Target: DUF5675 domain-containing protein

Target sequence: MELLLEREYDSSGTSGILSCEERFVCFTIELPWRDNKRMISCIPEGRYPLALRYSERHRWHLQVQNVPGRSLILLHKANNAAKELKGCIAPVSELVRPGVGKRSNDAFCKLMQLVKGGLERREEAWLRLTKL

Starting minibinder sequence: MKELYDKIRKMYMRMLKYVEENGSEEDAQEIKRLMKKGKKVYKEKLAEYDAIPKGNHDERNKLRDEAGDKLLKIQRKMVDIVEKVKRENQ

Here is the predicted structure of the unmutated complex.
């Protein structure tokens, strides 16, 4: 399974379309591109393995693995990248403005329903990040 | 709904430019035909979408997803043309 994230950069934030095999999944929000600097930048374009992850804060969610120069890059719920993200990616149901969206929980649940079962069966899932 | 189309149309325009510069006139006309088909999909789904009350997120999301699926399938056809043009120019 491969997810495609096509994103558009802005100084206020990064917004994107997430799809799977030509099927629309949701929009996304991220921080602006700031040269892959920890805590302030979205991550580089590339192709990354996804892993299923559990934590008390996010419960079941996804980790984006093998990101150069970064650790603990997640796909988790958030509606405002500048306030809530430090390099992670948040699915959202609507885009309001660059890096800001609405109803992240609905989009996150749709994403997890799509990918969680395969990952539990040890099937591979990949995230391809590219520019619009 | 508009945000969806605006982003996908941006991809369509980039592929049209590439094919206009690097491919045949026939290839460019096929991209333009696919873009017209995408615009028709958007207009039809937007009309259905706008008829659904704003608070009915489930029904609005369903129509947006259907539009997205159709527009992304059209995009795939354009990508296939771009890949063909790239191979022909190697």

The structures and binding effects described here, however plausible, were computed rather than measured.

## Candidate 1

Changing binder lysine 7 to histidine was checked in silico and looked like a large downgrade. In helix 1, Lys7 had formed a salt bridge with target Glu8 and packed against target Ile17, Leu95 and Leu132. His7 kept only the Ile17 contact, probably because its short, mostly neutral ring could replace neither the charge nor the flexible aliphatic stem of lysine. Lys7 was retained.

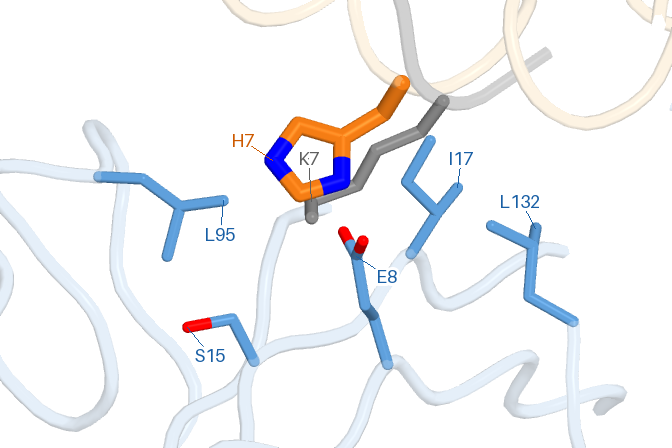
Lysine 7 to histidine, with the old side chain in gray, the new one in orange, and target Glu8, Ser15, Ile17, Leu95 and Leu132 in blue. Dashes in these pictures mark polar contacts in a single prediction; the text goes by what most predictions agree on, which may be fewer bonds.

## Candidate 2

A binder combining leucine 4 to glutamine, lysine 7 to arginine, methionine 11 to tryptophan and histidine 57 to tyrosine was expected to bind far more weakly than the best design so far. Beyond the Lys7 contacts, Leu4 had rested on target Phe24 and Phe27, Met11 on target Glu6 and Leu132, and His57 on target Arg103. The variant could not be placed reliably on the target, and no single substitution could be blamed. All four were discarded.

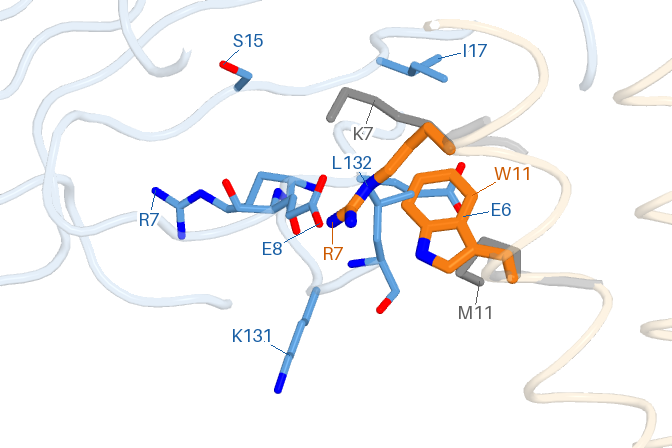
Lysine 7 to arginine and methionine 11 to tryptophan, overlaid on the earlier design's pose, with target residues including Glu6, Glu8, Ile17 and Leu132.

## Candidate 3

The modeled complex suggested that changing binder histidine 57 to glutamate greatly loosened binding. His57, in helix 3, had lain against target Arg103, whereas Glu57 lost that contact and sat near target Glu94. Lost packing and repulsion between the carboxylates plausibly outweighed a new salt bridge between binder Arg76 and target Glu22. His57 stayed.

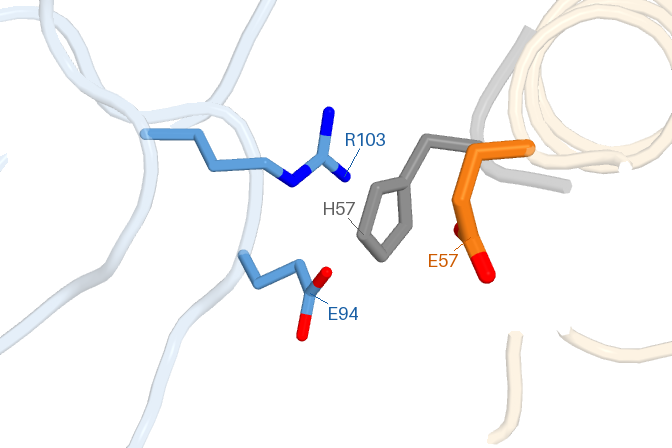
Histidine 57 to glutamate, with target Glu94 and Arg103.

## Candidate 4

Changing binder lysine 7 to leucine was predicted to strengthen binding. Leu7 gave up the salt bridge to target Glu8 but packed against that residue and target Ile17 and Phe27, while binder Glu3 gained a contact with target Leu95. Taken with the histidine result, this suggested that aliphatic packing on this largely hydrophobic patch mattered more than positive charge. Leu7 was carried forward.

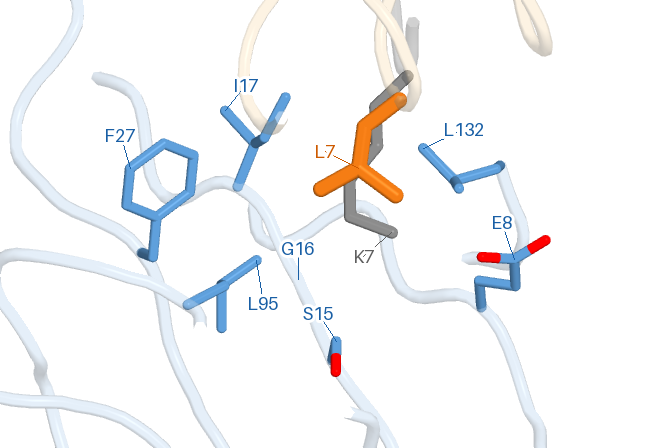
Lysine 7 to leucine, with target residues including Glu8, Ile17, Phe27, Leu95 and Leu132.

## Candidate 5

The computed binding outcome for binder arginine 76 to asparagine, relative to the best design so far, was a loss. Arg76, in helix 3, had leaned on target Glu22. Asn76 preserved that contact and added a hydrogen bond to the same residue, so the contacts did not explain the decline. Arg76 was kept.

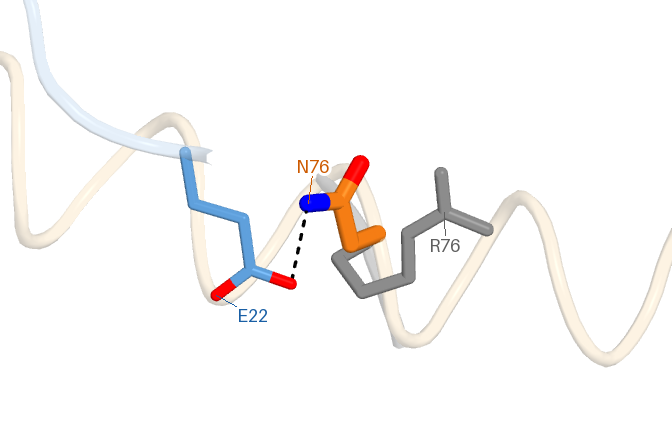
Arginine 76 to asparagine, with target Glu22.

## Candidate 6

Tested in silico, binder methionine 11 to arginine looked about neutral. Met11, in helix 1, had packed against target Glu6 and Leu132. Arg11 maintained the Leu132 contact and formed a salt bridge with Glu6, a gain perhaps offset by the cost of stripping water from the charged groups. The substitution was not adopted.

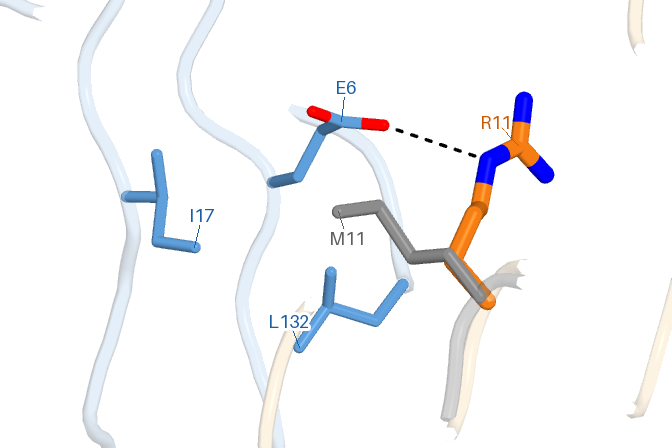
Methionine 11 to arginine, with target Glu6, Ile17 and Leu132.

## Candidate 7

The binder carrying methionine 11 to leucine was expected to bind more weakly than the best design so far. Leu11 touched the same target residues, Glu6 and Leu132, leaving no obvious cause. Its shorter, branched side chain may have fitted them less well than the flexible chains of methionine and arginine. Met11 remained.

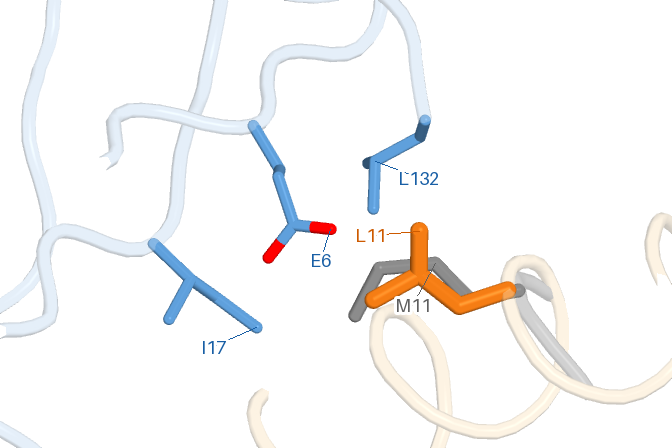
Methionine 11 to leucine, with target Glu6, Ile17 and Leu132.

## Candidate 8

Modeling suggested that changing binder lysine 86 to glutamate loosened binding sharply. Lys86, late in helix 3, had made no consistent contact with the target. Glu86 lay against target Arg23, but with the binder in a different pose. The charge reversal may have favored another, poorer arrangement, although this contact alone did not explain the loss. The candidate was dropped.

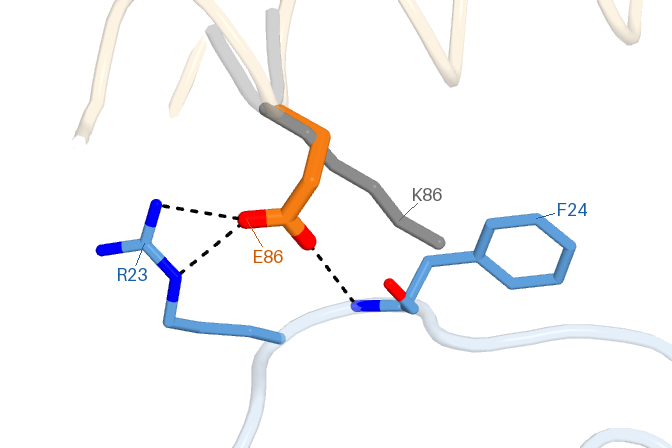
Lysine 86 to glutamate, with the old binder overlaid on the new pose, and target Arg23 and Phe24.

## Candidate 9

Changing binder asparagine 61 to aspartate strengthened predicted binding. Asn61, in helix 3, had only grazed target Arg103, whereas the similarly sized Asp61 formed a salt bridge with it. That pairing apparently outweighed the like charges now close together: Asp61 near target Asp106, and binder Arg64 near target Arg103. Asp61 joined Leu7 in the best design so far.

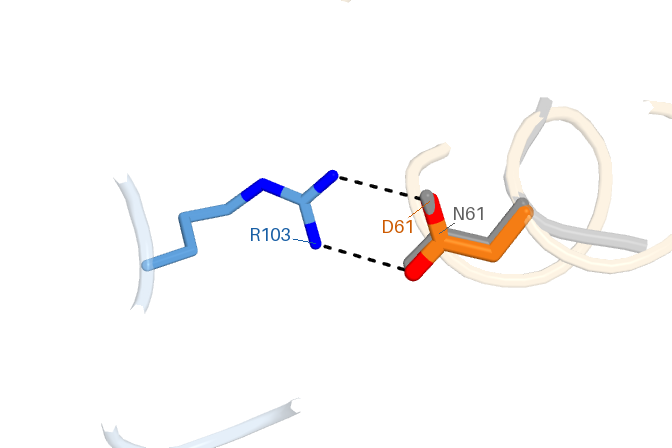
Asparagine 61 to aspartate, with target Arg103.

## Candidate 10

The predicted outcome for binder methionine 11 to arginine, now in the design containing Asp61, was essentially no change. As before, Arg11 exchanged packing on target Glu6 for a salt bridge and stayed against target Leu132. The two long side chains seemed interchangeable in both backgrounds, and Met11 was left in place.

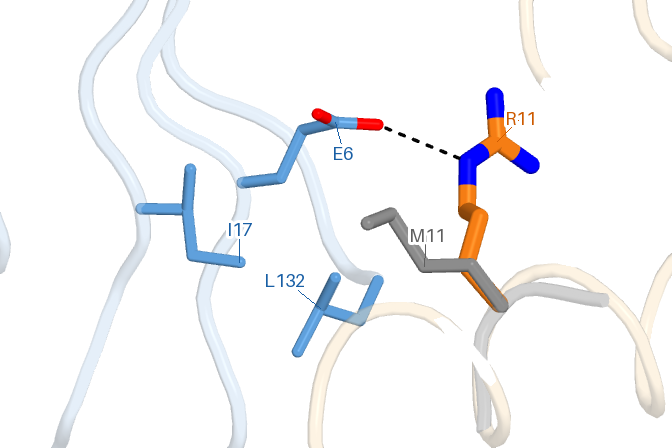
Methionine 11 to arginine, shown with target Glu6, Ile17 and Leu132.

## Candidate 11

Changing binder lysine 73 to tyrosine was examined in silico and appeared to make little difference. Lys73, in helix 3, had just brushed target Glu22, and Tyr73 found no lasting partner. The position probably lay too far toward the rim for an aromatic ring to add useful packing. Lys73 was retained.

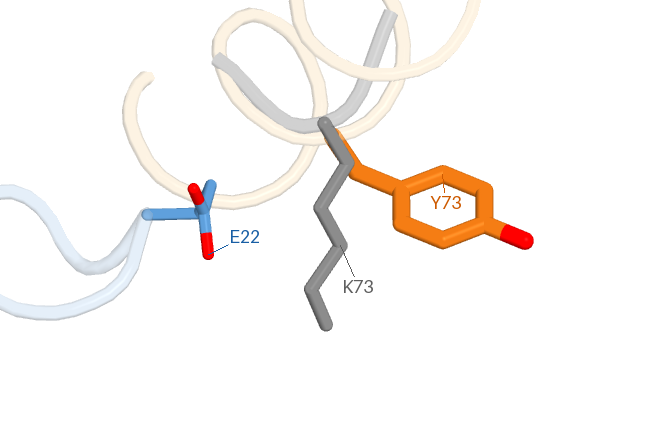
Lysine 73 to tyrosine, with target Glu22.

## Candidate 12

A binder combining aspartate 6 to arginine, methionine 11 to arginine, arginine 14 to asparagine and glutamine 75 to lysine was expected to bind more tightly than the best design so far. In helix 1, Arg6 formed a salt bridge with target Glu8, where Asp6 had lacked a stable contact. Arg11 paired with target Glu6 and still rested on target Leu132. Asn14 preserved a hydrogen bond to the Leu132 backbone, giving up the packing of Arg14 on target Lys131 and Leu132 but also removing a positive charge beside Lys131. In helix 3, Lys75 turned a hydrogen bond with target Glu6 into a salt bridge. Elsewhere, binder Glu3 lost a contact with target Phe27.

Better charge matching to the target's acidic strand was a plausible explanation. No substitution could be credited individually, and Arg11 alone had been neutral. All four were carried forward.

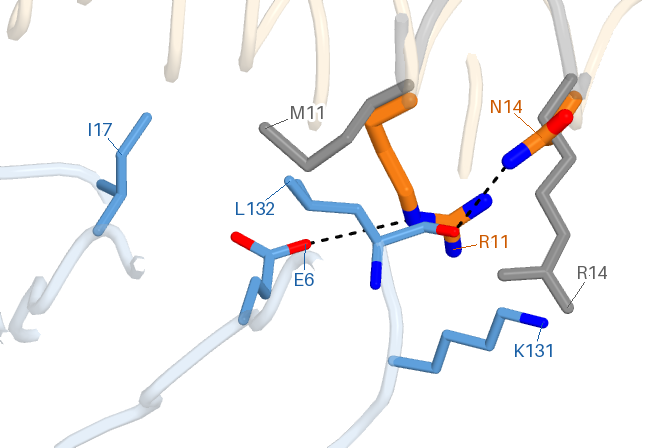
Methionine 11 to arginine and arginine 14 to asparagine, with target Glu6, Ile17, Lys131 and Leu132.

## Candidate 13

The modeled complex indicated that changing binder arginine 6 to tyrosine did not appreciably alter binding. In place of the salt bridge to target Glu8, Tyr6 hydrogen-bonded to that residue and packed against it. A hydroxyl-bearing ring thus seemed to serve about as well as a positive charge. Arg6 stayed.

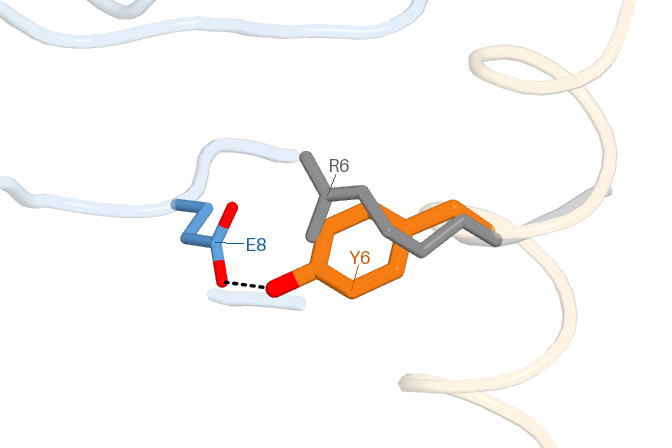
Arginine 6 to tyrosine, with target Glu8.

## Candidate 14

Changing binder arginine 64 to methionine left predicted binding about the same. Arg64, in helix 3, had packed against target Phe24 and hydrogen-bonded to the backbone of target Ser93, but lay near the positive charges of target Arg103 and Lys110. Met64 contacted both target Phe24 and Phe27, while binder Lys10 lost its packing against target Glu8. Added hydrophobic contact and reduced repulsion may have balanced the lost interactions. Arg64 was kept.

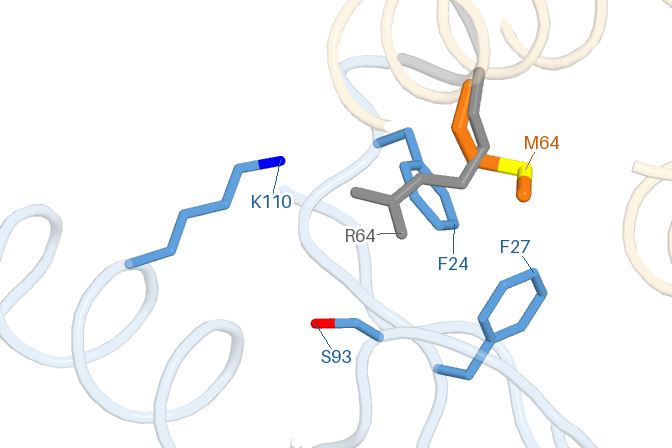
Arginine 64 to methionine, with target Phe24, Phe27, Ser93 and Lys110.

## Candidate 15

Checked in silico, binder lysine 73 to glutamine looked like neither an upgrade nor a downgrade. Both side chains made only glancing contact with target Glu22, consistent with the tolerance seen for tyrosine. Binder Lys10 again ceased to pack against target Glu8, at no evident cost. The substitution was set aside.

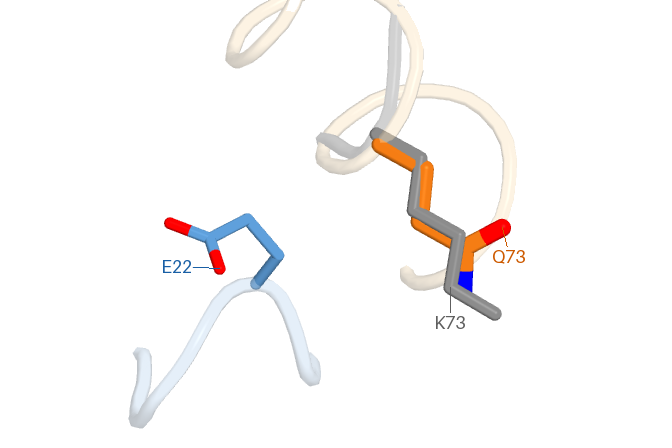
Lysine 73 to glutamine, with target Glu22.

## Candidate 16

The binder carrying arginine 76 to glutamine was expected to bind about as tightly as the best design so far. Gln76 rested on target Glu22 as arginine had, and binder Lys10 lost its packing against target Glu8. Positive charge therefore seemed dispensable at position 76. The earlier loss with asparagine might have reflected its shorter reach, although the backgrounds differed. Arg76 remained.

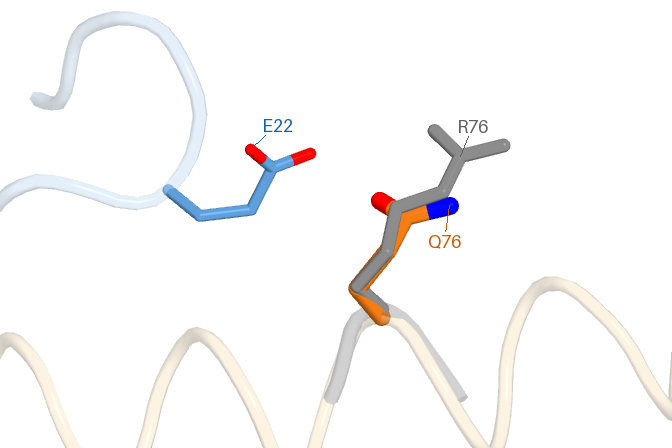
Arginine 76 to glutamine, with target Glu22.

## Final design

Candidate 12 was the best design overall, with predicted binding far better than that of the starting sequence. It carried aspartate 6 to arginine, lysine 7 to leucine, methionine 11 to arginine, arginine 14 to asparagine, asparagine 61 to aspartate and glutamine 75 to lysine, and its interface was modeled with confidence.

Final sequence: MKELYRLIRKRYMNMLKYVEENGSEEDAQEIKRLMKKGKKVYKEKLAEYDAIPKGNHDERDKLRDEAGDKLLKIKRKMVDIVEKVKRENQ

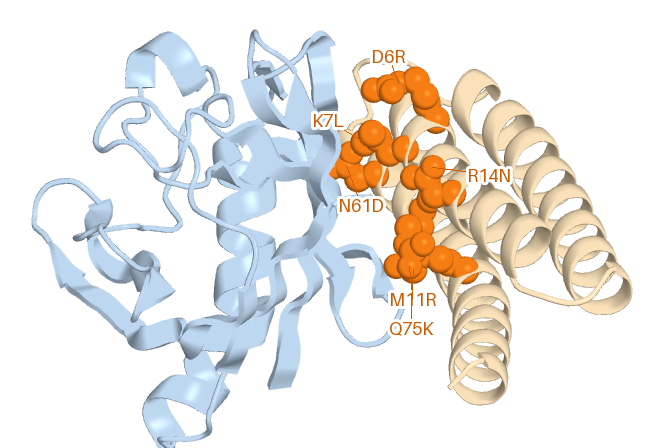
The whole final complex, with the target in pale blue, the binder in pale orange and the side chains that differ from the start as orange spheres.

## What the predictions favored

The predictions favored a hydrophobic center, with binder Leu4, Leu7, Ile8 and Leu72 covering target Ile17, Phe24 and Phe27. Of these binder positions, only 7 was varied alone, and there leucine did better than lysine and histidine did much worse.

Around this center, they favored complementary charges. Binder Arg6 and Lys10 faced target Glu8, and binder Arg11 and Lys75 faced target Glu6. Binder Asp61, Asp65 and Asp69 paired with target Arg103, Lys110 and Arg23, respectively, although the last two pairs were never tested. Binder His57 also lay against Arg103, and binder Asn14 held the backbone of target Leu132. Charge was not essential everywhere on the binder: position 6 accepted tyrosine, positions 11 and 64 accepted methionine or arginine, position 76 accepted glutamine, and peripheral position 73 tolerated both replacements.

The predictions argued against histidine at binder position 7, the shorter leucine at 11 and asparagine at 76, and the combined substitutions of candidate 2. They also disfavored glutamate at position 57, where it approached target Glu94, and at position 86, where it came with a change of pose.